# Designing a minibinder against exopolyphosphatase

Target, exopolyphosphatase from Pseudomonadota: MNAIQTAYDAIRANLSDSTLITLLHIGDESTAVATSNTDDALIAQQLTVGAVNIARTYFRHNPPTPDEMETAIMVVEDEVIRISPAVNRASQLFTTDPNIAELAQLAGLPLQSETQMSLESVERMFDRLAAVMMGRPAASEGIPADNEFAARLLILREFMHHLQFSAITVVAETMRMSGYADKR

Starting binder: MTLEEMRKRLGRREAFRFLLIMQEYLRTGKMSPEDRNYARLFKEAYLENPPFYWRTIKEAIKLL

Modelled complex:
């Protein structure tokens, strides 16, 4: 049992048995996806893209250049499309990833136990990143001057877009421990 | 690339290629005939049916 299975079980405990869920975690070297598609068995998938490895491999400049981003988009897109048959489009997307919670805060969403971040909010953050890539200071756009941030945003955005998730529900780690954990 | 091909493929990859062309143009004052054609095709397809709304694209289009 790994951390994503534990997070999945905690989130499941607060939902009806019929709700299909998908859990996302964007790690340093890979991205983990857990989904309940059939038979209530958890199906785990792994993308070979992570925030650190994408930034290290493709982003030679800080901020990345548009051509570096174009290449990284293709790489991430191919990985998301590869695993797409294992993910039910009708499932609800969740995460306990604190780095995605940070993205939600930077998007202007309130810090709370559950926060829903729309794909539109993610797309607007990507526009802010594009502005920095075109020469605006990162501070003026309110985002980190950090290629791992850029890579994480890219992975999140491509995942949600290609799997047709209109939103992701960010569940706070403290809520997971106190409010979503199975009580014995 | 044709306009019809651009309409079919229009997405973030094409947008970053367009932004690269415009970034080089702003930096150098130069745009090759191939890049100018790509930028015009992108502008036409995007304004016809934008797949997403980026302030950055809107601003770059004005420079073309």
């Amino acid at each position: 049992m790994n951390a994503i299975q534990t997070a999945y079980d905690a989130i499941r405990a607060n939902l009806s048995d019929s709700t299909l869920i998908t859990l996302l975690h964007i790690g340093d070297e890979s991205t983990a996806v857990a989904t309940s598609n059939t038979d209530d068995a958890l199906i785990a998938q792994q993308l070979t893209v992570g925030a650190v490895n994408i930034a290290r491999t493709y982003f030679r400049h800080n901020p990345p250049t548009p051509d570096e981003m174009e290449t990284a988009i293709m790489v991430v897109e191919d990985e998301v499309i590869r695993i797409s048959p294992a993910v039910n489009r009708a499932s609800q997307l969740f995460t306990t990833d604190p780095n995605i919670a940070e993205l939600a805060q930077l998007a202007g969403l309130p810090l709370q136990s559950e926060t829903q971040m729309s794909l539109e909010s993610v797309e607007r953050m990507f526009d802010r990143l594009a502005a920095v890539m075109m020469g605006r200071p990162a501070a003026s756009e309110g985002i980190p001057a950090d290629n791992e941030f850029a890579a994480r945003l890219l992975i999140l955005r491509e995942f949600m877009h290609h799997l047709q998730f209109s939103a992701i529900t960010v569940v706070a780690e403290t809520m997971r421990m106190s409010g979503y954990a199975d009580k014995r | 690339m044709t306009l019809e091909e651009m309409r079919k493929r229009l997405g973030r990859r094409e947008a970053f290629r367009f932004l690269l062309i415009m970034q080089e143009y702003l930096r150098t004052g130069k745009m090759s005939p191939e890049d100018r054609n790509y930028a015009r095709l992108f502008k036409e397809a995007y304004l016809e049916n934008p797949p997403f709304y980026w302030r950055t694209i809107k601003e770059a289009i004005k420079l073309l």

All structures and binding effects here are computed, not measured.

## Step 1: p.Arg17Lys

Problem: Does the binder replacement p.Arg17Lys help or harm binding?

Solution: Neither, really, in the prediction. Both positive side chains only graze target Glu70 from helix 2. The starting binder remains the parent sequence, on which the next replacement is made.

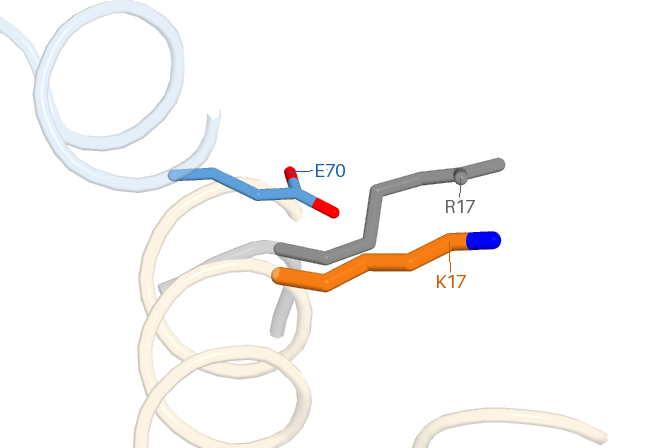
Binder p.Arg17Lys beside target Glu70, with the old side chain gray, the new one orange and the target blue. The close-ups each come from a single predicted structure, whose polar contacts are dashed; the description keeps to bonds found in a majority of the models.

## Step 2: p.Leu20Ala

Problem: Does p.Leu20Ala gain or lose affinity relative to the parent sequence?

Solution: It gains predicted affinity and is carried forward. Alanine keeps leucine's contacts with target Pro66 and Asp67. Binder Phe16 and Arg17 now rest against target Glu70, and binder Leu19 against target Pro66, suggesting that less bulk lets helix 2 settle closer. Binder Thr56, however, loses hydrogen bonds to target Asp127.

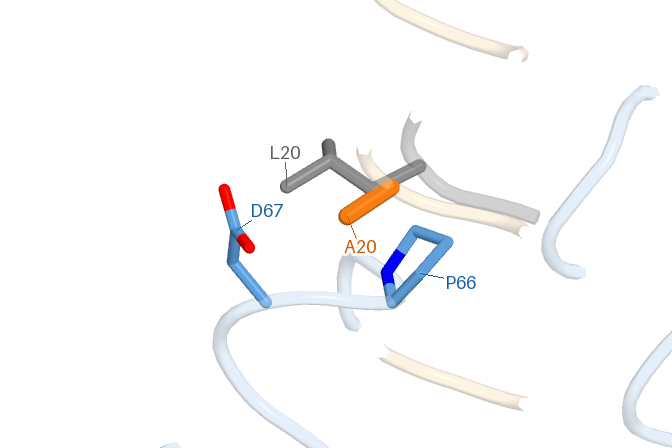
p.Leu20Ala with target Pro66 and Asp67.

## Step 3: p.Phe16Tyr

Problem: Is p.Phe16Tyr likely to gain or lose affinity?

Solution: Likely to lose it, so Phe16 stays. This helix 2 ring nestles among target Pro66, Met69, Glu70, Ile73, Phe126, Ala130 and Met133. Tyrosine loses the Ala130 contact, and its hydroxyl may suit this largely nonpolar pocket poorly.

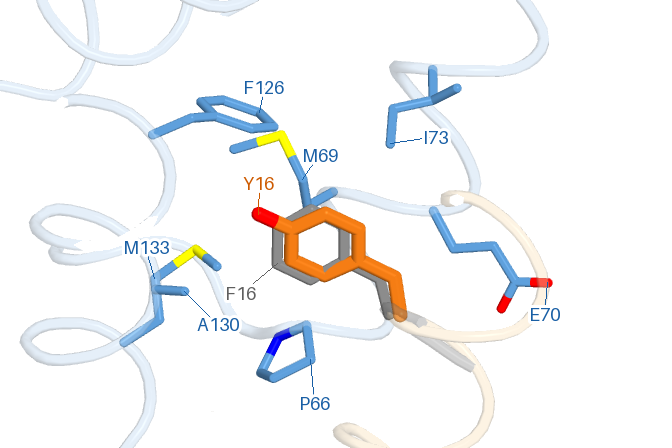
p.Phe16Tyr with target residues including Phe126 and Ala130.

## Step 4: p.Phe16Ile

Problem: Does p.Phe16Ile help or harm binding?

Solution: Neither, as modelled, and the parent sequence stands. The binder adopts a different pose, with Ile16 touching only target Asp67, so the tie does not show that isoleucine fits the original pocket.

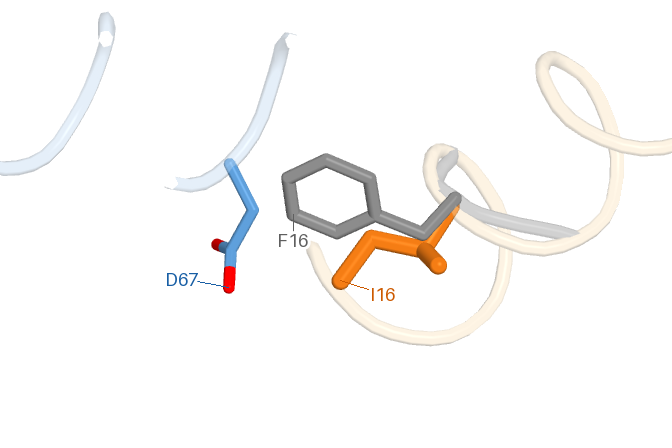
p.Phe16Ile with target Asp67, the old binder laid onto the new pose.

## Step 5: p.Phe16Trp

Problem: Does affinity rise or fall with p.Phe16Trp?

Solution: Predicted affinity falls, and Phe16 stays. Tryptophan touches the same target residues, but binder Arg12 loses its salt bridge to target Glu158, and binder Arg13 its contact with target Glu70. The larger ring may displace its neighbours.

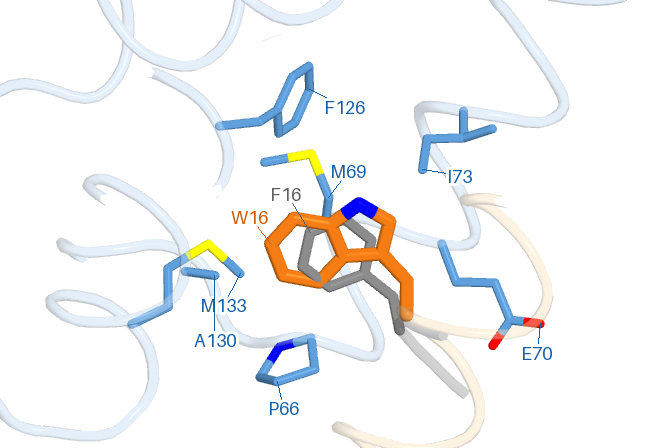
p.Phe16Trp with target residues including Met69, Ile73 and Phe126.

## Step 6: p.Ala20Lys

Problem: Is p.Ala20Lys likely to strengthen or weaken binding?

Solution: Likely to weaken it, so Ala20 stays. Lysine forms a salt bridge with target Asp67 but loses target Pro66, while binder Phe16 loses target Glu70. As with leucine, bulk here seems costly.

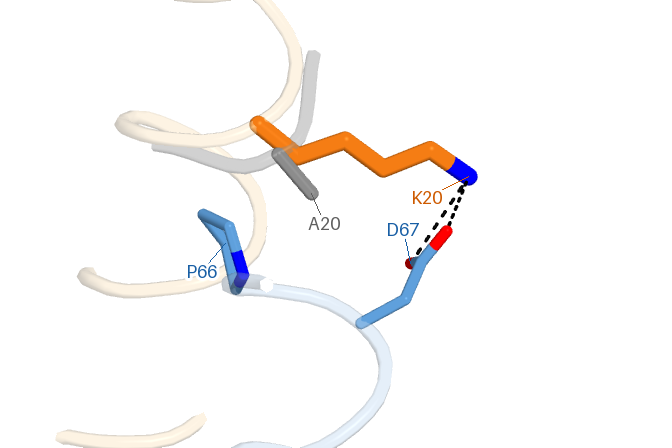
p.Ala20Lys with target Pro66 and Asp67.

## Step 7: p.Thr56Lys

Problem: Does p.Thr56Lys help or harm binding?

Solution: It harms predicted binding greatly and is dropped. Threonine, in helix 4, lies against target Ala130, Ala131 and Met134. A long, charged side chain may not fit there, but the variant cannot be placed reliably, so its contacts are unknown.

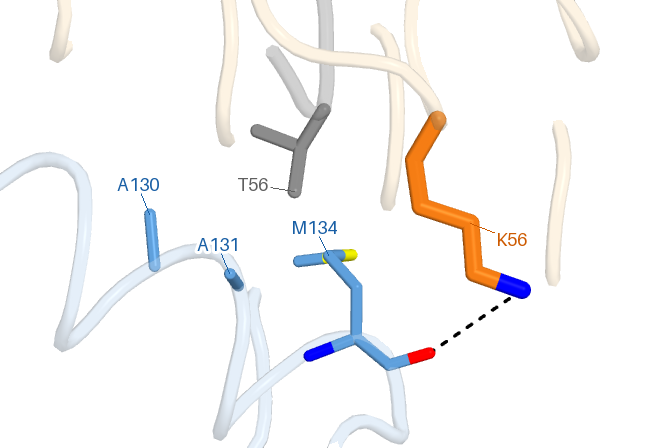
p.Thr56Lys with target Ala130, Ala131 and Met134.

## Step 8: p.Trp54Tyr

Problem: Does p.Trp54Tyr gain or lose affinity against the parent sequence?

Solution: It gains computed affinity and joins the parent sequence. This loop residue keeps touching target Phe126 and Asp127, gives up Ala130 and adds a hydrogen bond to Glu123. Tyrosine plausibly suits the site by combining an aromatic face with a well-placed hydroxyl.

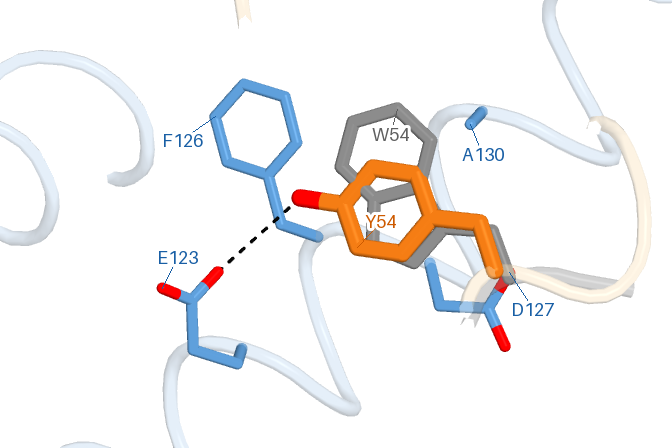
p.Trp54Tyr with target Glu123, Phe126, Asp127 and Ala130.

## Step 9: p.Arg13Tyr

Problem: Is p.Arg13Tyr likely to gain or lose affinity?

Solution: Likely to lose it, so Arg13 stays in helix 2. Tyrosine keeps target Met74, loses Ile73 and hydrogen-bonds to Glu70. That bond may not repay the lost contact and the loss of positive charge near an acidic surface.

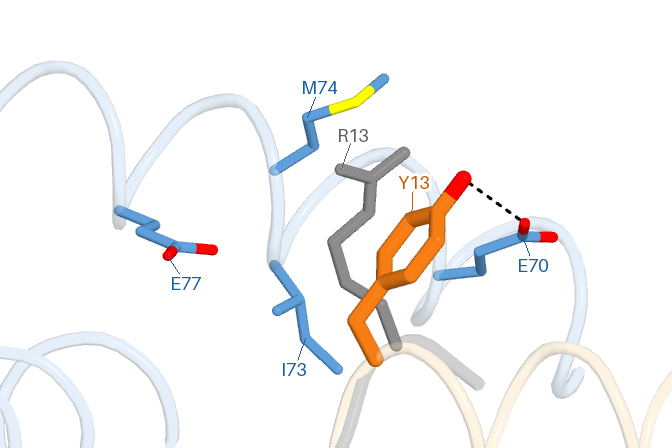
p.Arg13Tyr with target Glu70, Ile73, Met74 and Glu77.

## Step 10: p.Glu59Arg

Problem: Does p.Glu59Arg help or harm binding?

Solution: It harms modelled binding and is discarded. Glutamate in helix 4 forms a salt bridge with target Arg136, which the new arginine only brushes. Trading an attractive pair for like charges probably explains the loss.

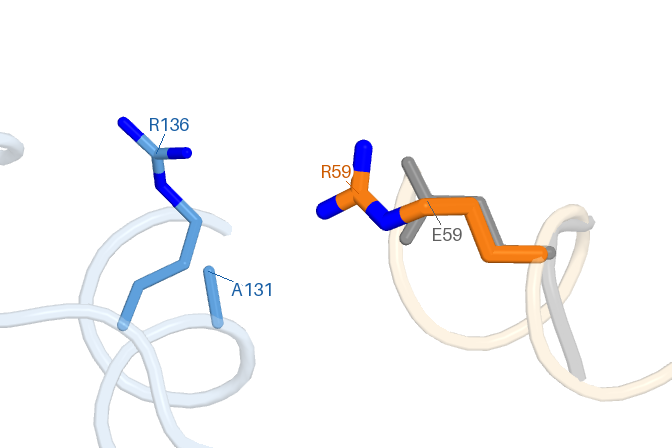
p.Glu59Arg with target Ala131 and Arg136.

## Step 11: p.Arg12Ser

Problem: Does affinity rise or fall with p.Arg12Ser?

Solution: Predicted affinity rises greatly, and Ser12 enters the parent sequence. Arginine, in helix 2, forms a salt bridge with target Glu123 but sits close to the target's positive Arg157. Serine instead hydrogen-bonds to target Arg157 and Glu158, probably relieving repulsion and crowding. Binder Thr56 also gains backbone hydrogen bonding with target Asp127, although binder Arg55 loses its salt bridge there.

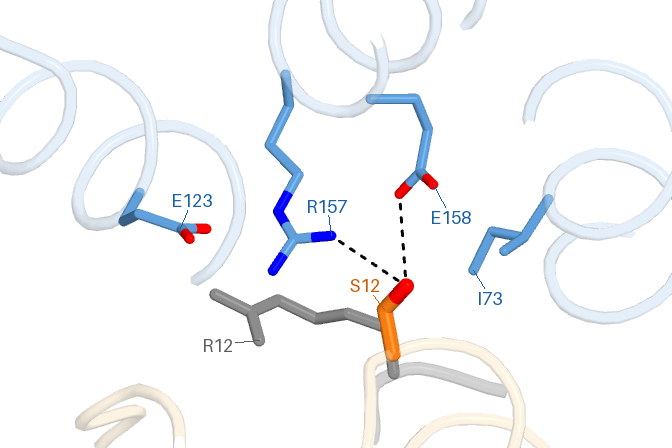
p.Arg12Ser with target Ile73, Glu123, Arg157 and Glu158.

## Step 12: p.Thr56His

Problem: Is p.Thr56His likely to strengthen or weaken binding?

Solution: Likely to weaken it severely, so Thr56 stays. Histidine still touches target Ala131 and Met134, but loses Ala130 and threonine's hydrogen bonds to Asp127 and the Ala131 backbone. Together with the lysine result, this suggests a site with room only for a small side chain.

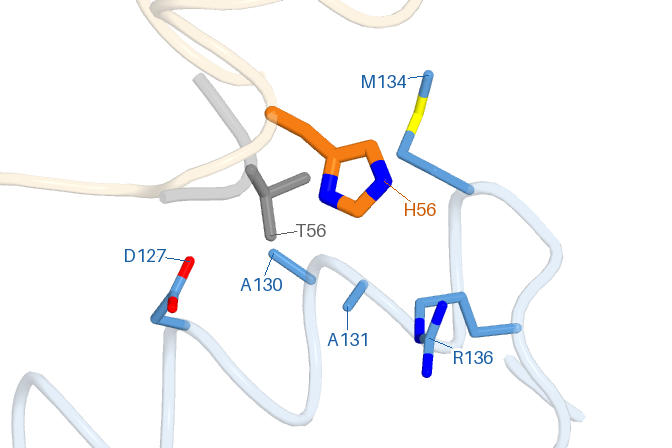
p.Thr56His with target residues including Asp127, Ala131 and Met134.

## Step 13: p.Gln23Phe

Problem: Does p.Gln23Phe help or harm binding?

Solution: Neither, by prediction, and Gln23 stays in helix 2. Both residues touch target Pro66 and Met134. Phenylalanine adds target Thr65 but forfeits a hydrogen bond to the Met133 backbone, and binder Ser12 loses its bond to target Glu158. These changes may cancel.

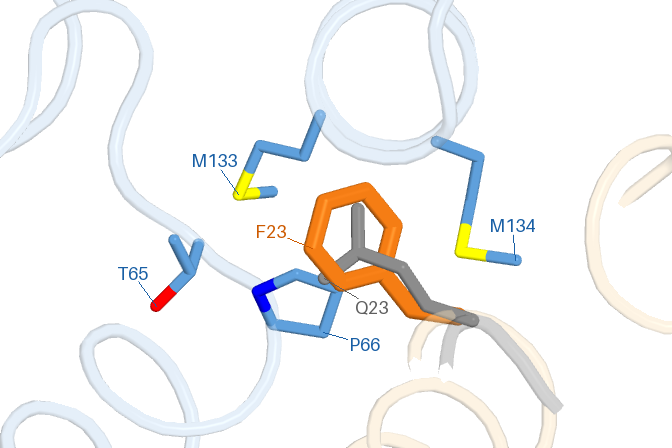
p.Gln23Phe with target Thr65, Pro66, Met133 and Met134.

## Step 14: p.Ile57Val

Problem: Does p.Ile57Val gain or lose affinity?

Solution: Neither gain nor loss is predicted, and the parent sequence stands. At this helix 4 position, neither side chain makes lasting contact with the target.

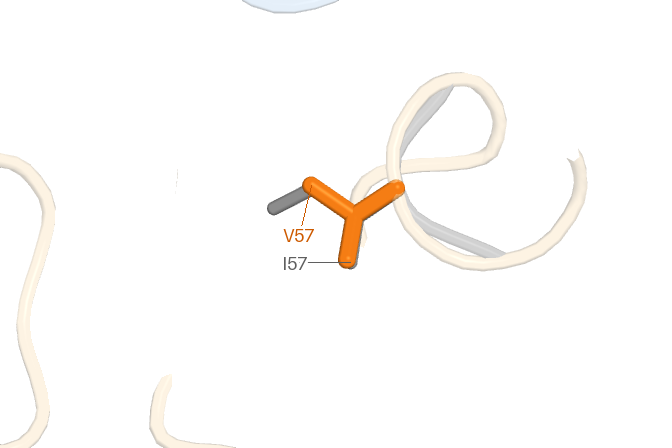
p.Ile57Val, with no target residue near enough to draw.

## Step 15: p.Phe16Leu

Problem: Is p.Phe16Leu likely to gain or lose affinity?

Solution: Likely to lose a great deal, so Phe16 stays. Leucine retains target Met69, Glu70, Ile73 and Phe126 but no longer reaches Pro66, Ala130 or Met133. It apparently underfills the pocket.

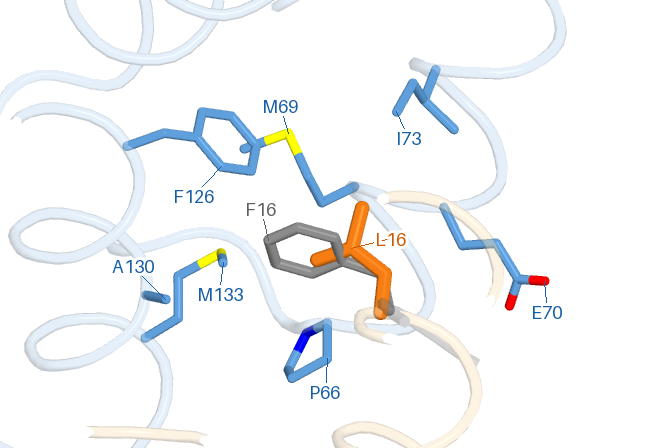
p.Phe16Leu with target residues including Pro66, Ala130 and Met133.

## What this target wants

The best design, p.Arg12Ser/p.Leu20Ala/p.Trp54Tyr, has a confidently modelled interface and is predicted to bind far better than the starting binder.

Final binder: MTLEEMRKRLGSREAFRFLAIMQEYLRTGKMSPEDRNYARLFKEAYLENPPFYYRTIKEAIKLL

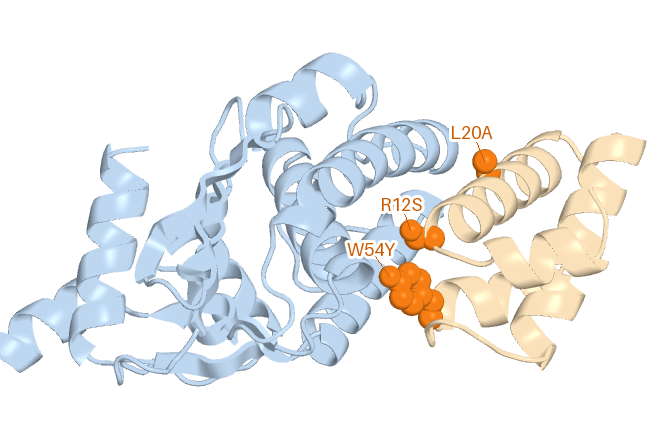
The whole final complex, target pale blue and binder pale orange, with side chains that differ from the start as orange spheres.

The predictions favor two anchors on the binder: phenylalanine at 16, filling the nonpolar pocket, and a compact, hydrogen-bonding threonine at 56. Around them, they favor small residues at 12 (serine) and 20 (alanine), arginine at 13, tyrosine at 54 facing target Glu123, and glutamate at 59 opposite target Arg136. Binder positions 17, 23 and 57 tolerate the replacements tried.

They argue against bulk at 20 or 56, arginine at 12 or 59 beside the target's own arginines, tyrosine at 13, and a larger, smaller or more polar side chain at 16 in this pose. A new salt bridge or hydrogen bond does not ensure better predicted binding when it costs existing contacts.